Changing a nanobody against a putative pterin-4-alpha-carbinolamine dehydratase

The target is a putative pterin-4-alpha-carbinolamine dehydratase from Anaerolinea thermolimosa. The site combines a helical stretch, a loop and neighboring strands. Every structure here is a model, so every effect on binding is a prediction rather than a measurement.

Target sequence: MPDLHLMKCVPCHGQVLPLTRDEITSLLPQVGTWNLVEERGELRLQRRVKTSGFRGAIKLANQIAEIAEQEDHHPSMLVEYGWLTITWWTHAIGGLHKNDFIMAAKTDQLIEDLR

Starting nanobody: QVQLQESGGGLVQAGGSLRLSCAASGGDFYLGEMAWFRQAPGKAREFAAGITRNGDSIDYEDSVKGRFTISRDNAKNTMYLQMNSLKPEDTAVYYCAASPIIYEGRLRIGDLYDYWGKGTQVTVSS

The predicted pose of the binder on its target:
């Protein structure tokens, strides 16, 4: 199976349906560090990452912003002292698209490379 | 596919203790929610205790609160139910349930769980 972190995001319109439960389950093994959470009837991929203080959280958020701009697909991020929470979802379809899994995998690779 | 296997059931005297285990296998991803449900003879299956992956949310049915303790060991992919001060009313088949999805505040809702074990019998005698 192709590695998600090597893939490119594709444009996604509001007419595209969110991934089914079965499709999500097949992709989860590649992003096993992420929680699958339900908010207001919509699924999200969420990871909370420990960082070096508040500045560390801001620095990581900026690095994730760079890959988000490169792929034209953007997360929500919550910056706290010592933590960054990253949430991937596709607003236009109100749920998860393969792009969200691609971006979660790229986020994991970014974090791994910073070690 | 995720498979759940319960163990630790058996016969115990009232006032005694048992520790149930539920081992999860067959997946390379975390289960977001896990719970114990129980079904007494002639009764509907009911929620007993539930827990999220990192322990941020734990819930207990009122009749077991203070006597049962749910926990999980993510490194072993195993959930536990420590049952103390057991009563004859605790006699039931205990089922492990799991979902990959965290449904905020809805641990008690059986229909939200995708995976179910076959159950383990707990019998509490007077």
């Amino acid at each position: 199976m192709p590695d998600l972190h090597l893939m490119k995001c594709v444009p996604c319109h509001g007419q595209v349906l969110p991934l089914t439960r079965d499709e999500i389950t097949s992709l989860l093994p590649q992003v096993g560090t992420w929680n699958l959470v339900e908010e207001r009837g919509e699924l999200r991929l969420q990871r909370r990452v420990k960082t070096s203080g508040f500045r560390g959280a801001i620095k990581l958020a900026n690095q994730i912003a760079e890959i988000a701009e490169q792929e034209d697909h953007h997360p929500s991020m919550l910056v706290e002292y010592g933590w960054l929470t990253i949430t991937w979802w596709t607003h236009a379809i109100g749920g998860l698209h393969k792009n969200d899994f691609i971006m979660a995998a790229k986020t994991d690779q970014l974090i791994e490379d910073l070690r | 596919q995720v498979q759940l296997q319960e163990s630790g059931g058996g016969l115990v005297q009232a006032g005694g203790s048992l520790r149930l285990s539920c081992a999860a296998s067959g997946g390379d991803f975390y289960l977001g929610e896990m719970a114990w449900f129980r079904q007494a003879p002639g009764k509907a299956r009911e929620f007993a205790a539930g827990i999220t992956r990192n322990g941020d949310s734990i819930d207990y049915e009122d009749s077991v609160k203070g006597r049962f303790t749910i926990s999980r060991d993510n490194a072993k992919n195993t959930m536990y139910l420590q049952m103390n001060s057991l009563k004859p009313e605790d006699t039931a088949v205990y089922y492990c349930a799991a979902s990959p999805i965290i449904y905020e505040g809805r641990l008690r809702i059986g229909d939200l769980y995708d995976y179910w074990g076959k159950g383990t019998q707990v019998t509490v005698s007077s």

Numbering runs sequentially along each chain, with no antibody scheme. Target residues are labelled as such, and all others belong to the binder.

At the start, Ile101 in CDR3 rests against target Arg21, Leu36, Glu38 and Leu43. Ile102 lies over target Asn35 and Val37 and makes backbone hydrogen bonds with target Leu36 and Glu38. Tyr103 leans on target Glu38, which forms a salt bridge with Arg106, while Asp114 pairs with target Arg21. Each mutant is made from and compared with the baseline, the best design so far.

Q: Does G55A strengthen the binder's predicted hold on the target?

A: No, predicted binding stays roughly where it was. This CDR2 position has no lasting target contact as glycine or alanine, so the added methyl group seems to have nothing to engage. The baseline stays.

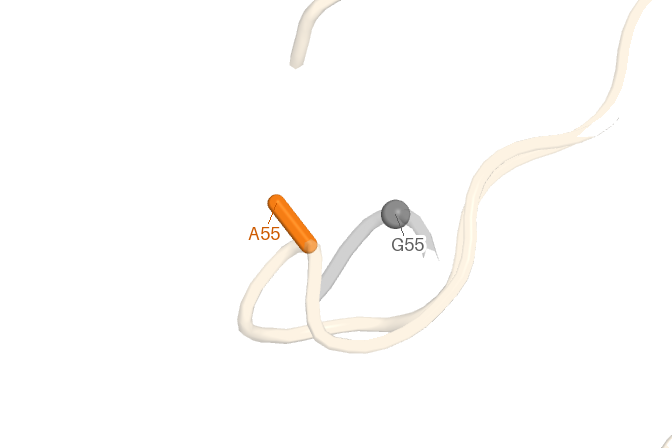
G55A has no target residue near enough to draw; in all close-ups the old side chain is gray, the new one orange and target residues blue. Only one of the repeated predictions is pictured each time, with dashes for its possible hydrogen bonds; the text follows the consensus of the predictions, so the two can differ.

Q: Is F29M with I101L bad news for predicted binding?

A: Yes, predicted binding suffers badly. Phe29 in CDR1 has no stable contact in the baseline, whereas Ile101 sits among target Arg21, Leu36, Glu38 and Leu43. Leucine branches differently and may fit less well, but the mutant cannot be placed reliably and the changes are not separated. Neither is kept.

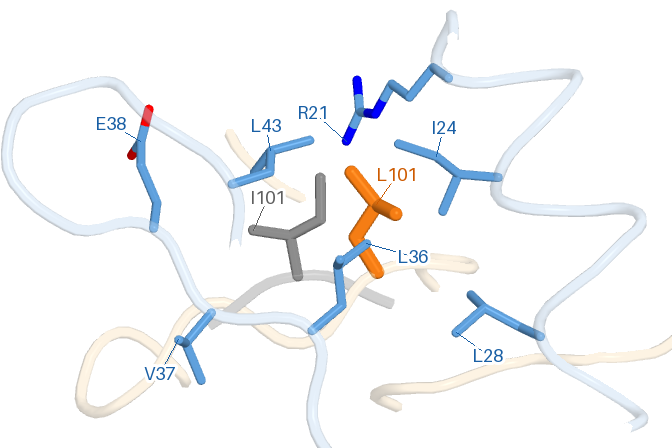
I101L is shown with target residues including Arg21, Leu36, Glu38 and Leu43.

Q: True or false: the E104R mutant is predicted to outperform the baseline.

A: True, it is expected to bind better. Glu104 in CDR3 only grazes target Glu38, while Arg104 forms a hydrogen bond with target Gln46. Replacing a negative charge beside an acidic strand probably helps as well. This becomes the baseline.

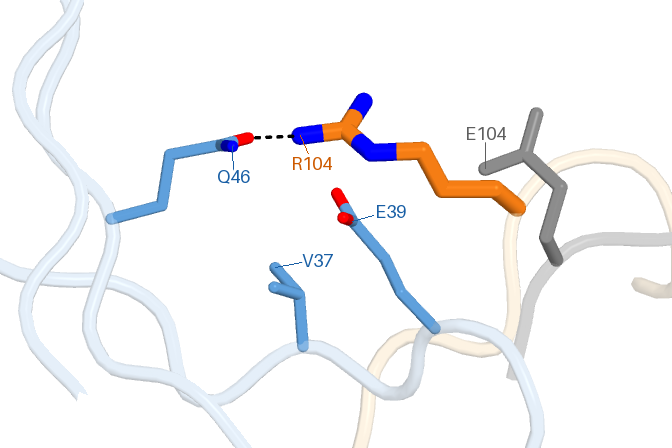
E104R is shown with target Val37, Glu39 and Gln46.

Q: Do D28R, R53K and R106G together help or hurt in the model?

A: They hurt predicted binding. Position 28 in CDR1 still touches target Pro29, and position 53 in CDR2 still bonds to the backbone of target Gly32. Gly106, however, cannot keep the salt bridge to target Glu38, and Phe29 loses a contact it now has with target Thr25. The missing charge pair is a plausible cause, though not an isolated one. The baseline stands.

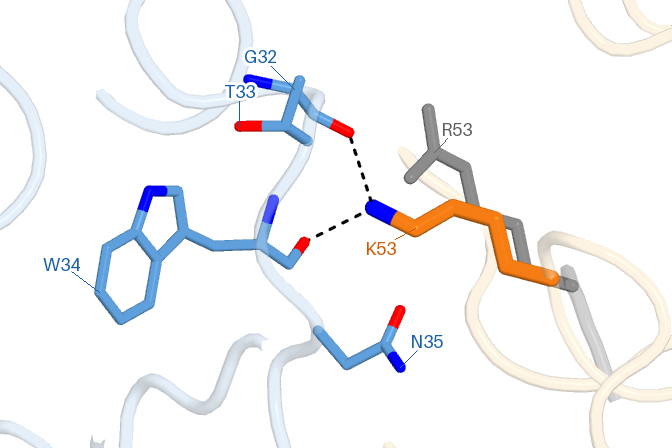
R53K is shown with target Gly32, Thr33, Trp34 and Asn35.

Q: Is predicted binding tighter or looser after I101D?

A: Much looser, and no dependable binding pose emerges. Ile101 covers target Leu36 and Leu43 right beside target Glu38. Aspartate would remove that nonpolar cover and bring like charges together, which likely explains the loss. Ile101 stays.

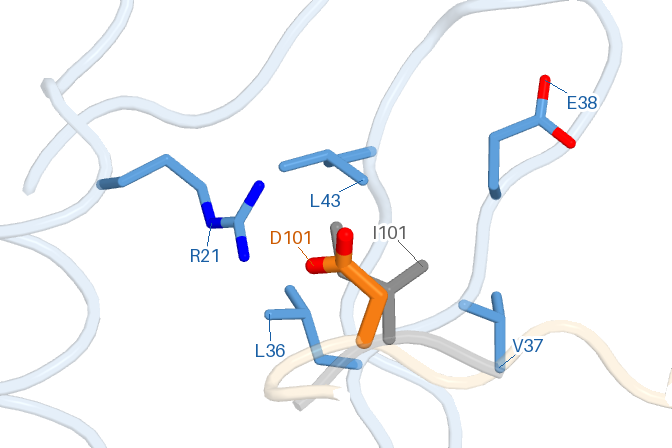
I101D is laid onto the earlier design's pose, with target Arg21, Leu36, Glu38 and Leu43.

Q: Do N54D and P100I strengthen the predicted hold on the target?

A: Yes, the pair strengthens predicted binding. Position 54 in CDR2 only brushes target Asn35 either way. In CDR3, Pro100 hardly reaches target Arg21 and Leu36, whereas Ile100 settles against that leucine. Better hydrophobic packing is a reasonable inference, although neither change is tested alone. Both enter the baseline.

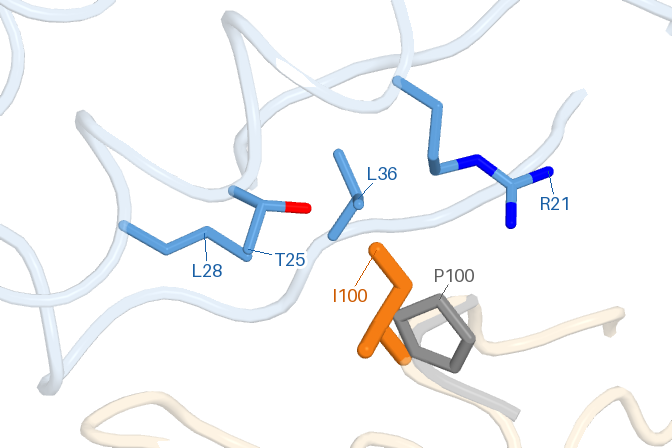
P100I is shown with target Arg21, Thr25, Leu28 and Leu36.

Q: Is the combination of F29R, Y30R and D54K bad news for predicted binding?

A: Yes, predicted binding falls sharply. Phe29 by now lies against target Thr25, Leu28 and Pro29, and Arg29 keeps none of this. Tyr30 in CDR1 rests on target Trp34 and Asn35 and hydrogen-bonds to the latter, whereas Arg30 touches and bonds to target Gly32 instead. Lys54 loses the faint contact with target Asn35. Flexible, charged chains may be poor substitutes for the rings here. The mutant is dropped.

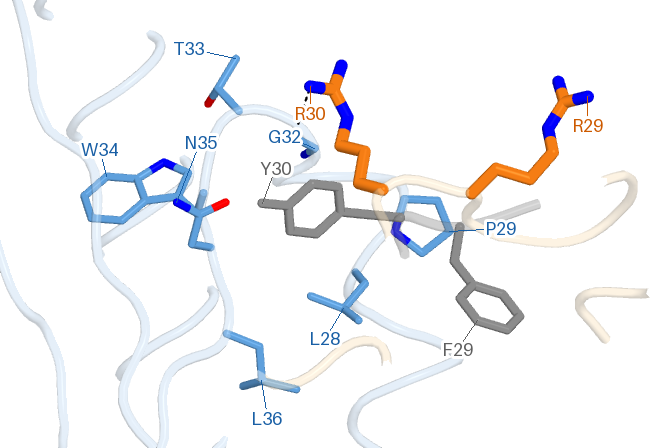
Y30R and F29R are shown with target residues including Leu28, Pro29, Gly32, Trp34 and Asn35.

Q: True or false: the I101Y mutant is predicted to outperform the baseline.

A: False, it is expected to underperform by a wide margin, and its placement is uncertain. Ile101 fits against target Leu36, Glu38 and Leu43. As both aspartate and tyrosine fare badly as lone changes, this spot seems to need a compact, nonpolar shape. The baseline is unchanged.

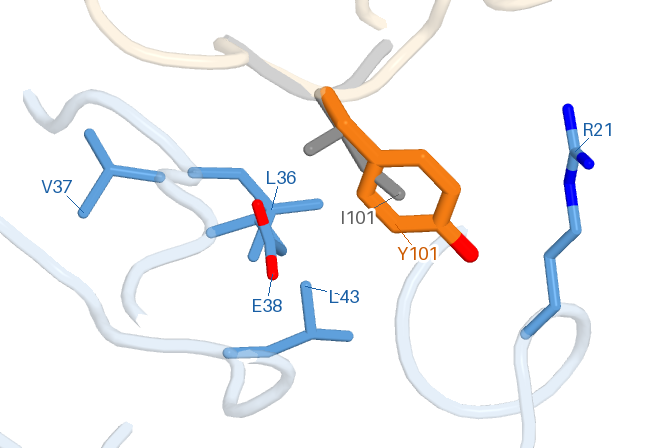
I101Y is shown with target Arg21, Leu36, Val37, Glu38 and Leu43.

Q: Does I102E help or hurt in the model?

A: Neither, as predicted binding is about the same. Glu102 no longer packs against target Asn35, but keeps the contact with target Val37 and the backbone bonds to target Leu36 and Glu38. Tyr30 shifts from target Asn35 toward target Leu28 and Gly32, and Asp54 bonds to that asparagine instead. Backbone pairing needs no particular side chain, which may explain the tolerance. Ile102 stays.

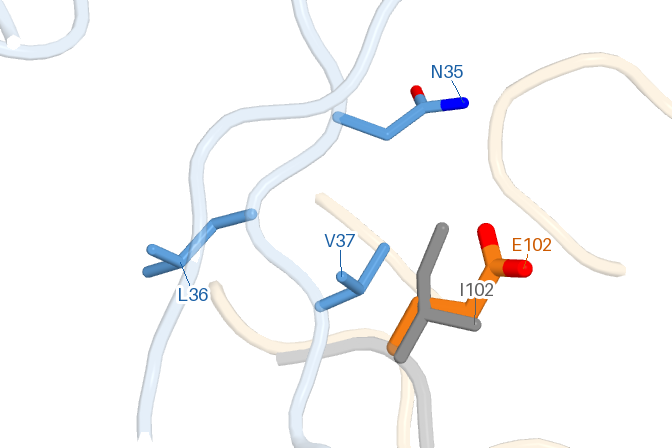
I102E is shown with target Asn35, Leu36 and Val37.

Q: Is predicted binding tighter or looser after Y30S and I102F?

A: Far looser. Phe102 retains the packing and backbone bonds of isoleucine. Little Ser30 merely skims target Gly32 and Asn35, giving up the tyrosine's hydrogen bond and its packing on target Trp34 and Asn35. The contacts point toward position 30, though a cost from phenylalanine cannot be excluded. Neither change is kept.

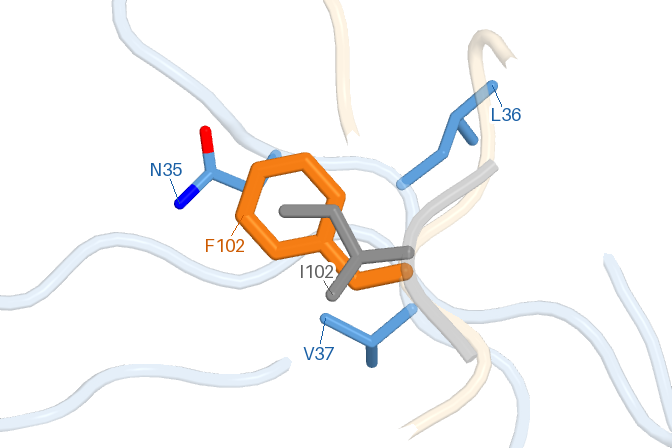
I102F is shown with target Asn35, Leu36 and Val37.

Q: Do F29V, R53K and Y103R strengthen the predicted hold on the target?

A: Yes, predicted binding is stronger. Arg103 rests on target Glu38 as tyrosine did and adds a salt bridge, while Arg106 loses its own. It also comes near the like-charged target Arg21. Lys53 keeps the bond to target Gly32 and, along with Asp54, bonds to target Asn35, which Tyr30 leaves for target Leu28 and Gly32.

Val29 gives up the phenylalanine's contacts, so those appear dispensable. The new polar contacts may outweigh the losses, but no single change can claim the gain. All three join the baseline.

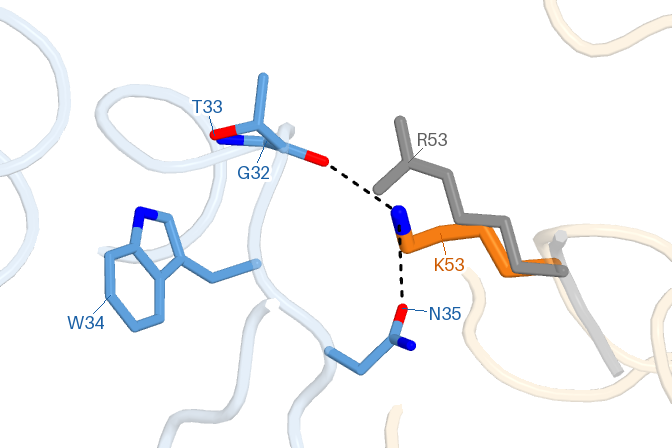
R53K is shown with target Gly32, Thr33, Trp34 and Asn35.

Q: Is the set I101F, I102F and R103L bad news for predicted binding?

A: Yes, predicted binding suffers heavily. The phenylalanines touch the same residues as the isoleucines, but position 102 loses its backbone bond to target Glu38, and Leu103 loses both packing and salt bridge there. Tyr30 gains target Pro29, while Lys53 lets go of target Asn35 and Ile100 of target Arg21. Bulkier rings and a missing charge may together loosen CDR3 from the strand. The baseline holds.

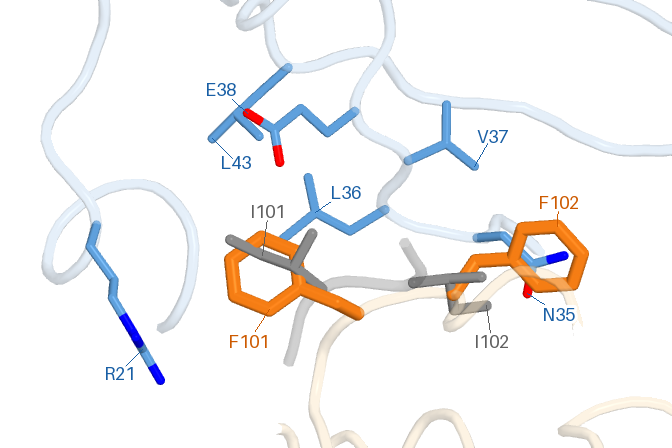
I101F and I102F are shown with target residues including Arg21, Leu36, Val37, Glu38 and Leu43.

Q: True or false: the D28N, S57D and S99E mutant is predicted to outperform the baseline.

A: True, it is expected to bind better. Position 28 still touches target Pro29, and position 57 in CDR2 stays out of contact. In CDR3, Ser99 has no steady partner, but Glu99 forms a salt bridge with target Arg21. That arginine now packs against Asp114 instead of Ile101 and is no longer close to Arg103. Improved charge pairing is the likeliest reason, though it is not tested separately. This becomes the baseline.

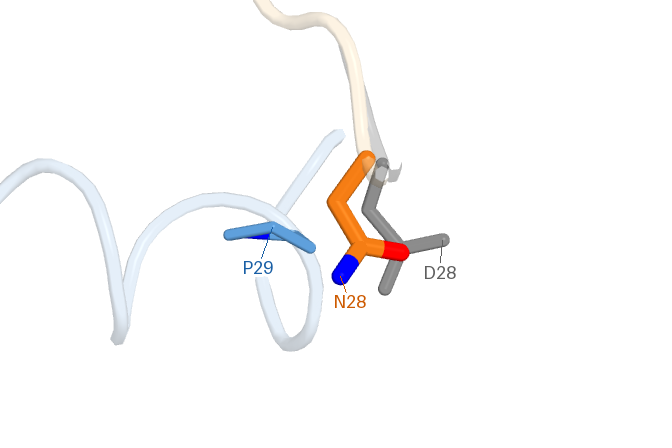
D28N is shown with target Pro29.

Q: Do I102W, R103N and R104T together help or hurt in the model?

A: They hurt predicted binding greatly, leaving no trustworthy pose. In the baseline, Ile102 pairs with the target strand, Arg103 bridges to target Glu38, and Arg104 now only grazes target Asn35. A large ring plus the loss of positive charge could unsettle this stretch, but there are no reliable new contacts to confirm it. The mutant is set aside.

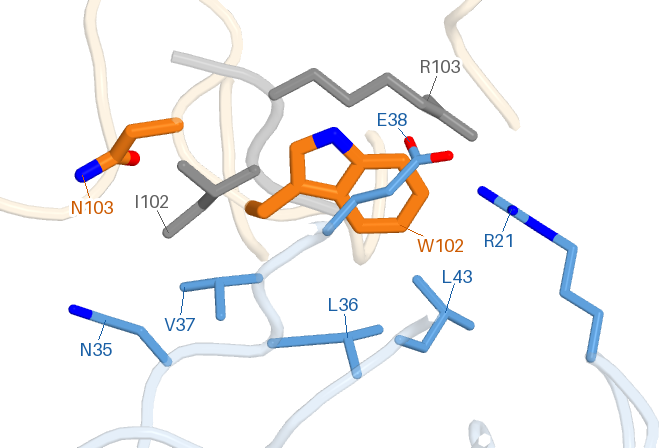
I102W and R103N are shown with target residues including Asn35, Leu36, Val37 and Glu38.

Q: Is predicted binding tighter or looser after Y30W, I101L and R103Y?

A: Much looser. Trp30 still meets target Leu28 and Gly32, but lacks the hydrogen bonds that Tyr30 now makes to the backbone of target Trp34 and Leu36. Leu101 keeps target Leu36 and Leu43, while Ile100 loses target Leu28. Tyr103 touches target Glu38 without a salt bridge. Arg106 regains that bridge and Arg104 bonds to target Gln46, apparently without making up the difference. The baseline stays.

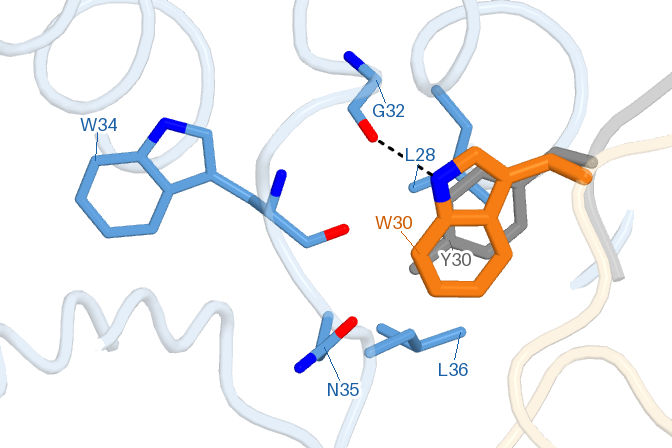
Y30W is shown with target Leu28, Gly32, Trp34, Asn35 and Leu36.

Q: Do N28L, I101W and I102R strengthen the predicted hold on the target?

A: No, predicted binding gets far weaker, and the pose is unreliable. The changes replace Asn28 on target Pro29, Ile101 on target Leu36 and Leu43, and Ile102 along the strand. Tryptophan may be too bulky at 101, consistent with the other rings tried there, but the other changes could contribute. None is kept.

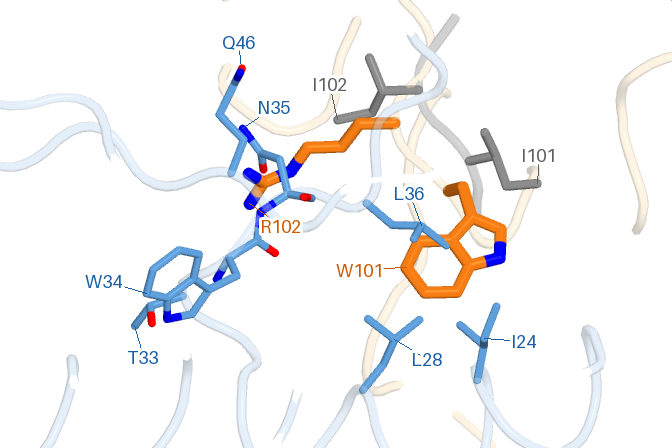
I101W and I102R are laid onto the earlier design's pose, with target residues including Leu28, Trp34, Asn35 and Leu36.

The best design overall carries D28N, F29V, R53K, N54D, S57D, S99E, P100I, Y103R and E104R. It is predicted to bind far better than the start, with a confidently modelled interface.

Final sequence: QVQLQESGGGLVQAGGSLRLSCAASGGNVYLGEMAWFRQAPGKAREFAAGITKDGDDIDYEDSVKGRFTISRDNAKNTMYLQMNSLKPEDTAVYYCAAEIIIRRGRLRIGDLYDYWGKGTQVTVSS

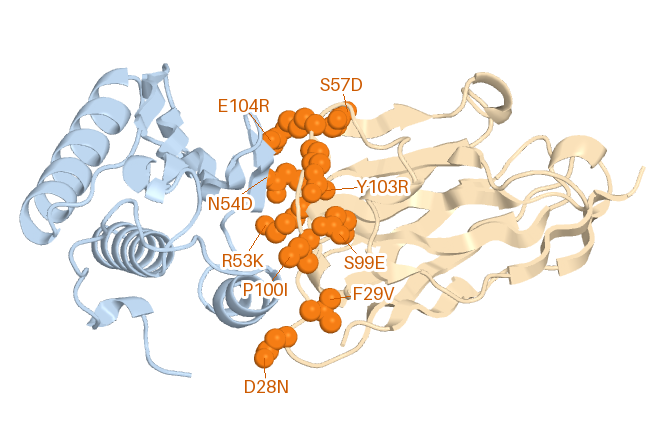
The final complex shows the target in pale blue, the binder in pale orange and side chains that differ from the start as orange spheres.

The predictions favor a compact hydrophobic center, with Ile101 on target Leu36 and Leu43, and Ile100 against target Arg21, Leu28 and Leu36. Position 102 supplies backbone pairing with the target strand and accepts isoleucine or glutamate. Around this center they favor complementary charges: Glu99 and Asp114 for target Arg21, Arg103 for target Glu38, and arginine over glutamate at 104. Along the target's loop and the start of its strand, they favor Tyr30 for both packing and hydrogen bonding, with Lys53 and Asp54 as polar partners for target Asn35.

The predictions argue most clearly against replacing Ile101, since every mutant that does so is expected to bind far worse. They also discourage replacing Tyr30, putting a ring or arginine at 102, and leaving target Glu38 without a positive partner, although those lessons come only from combined changes.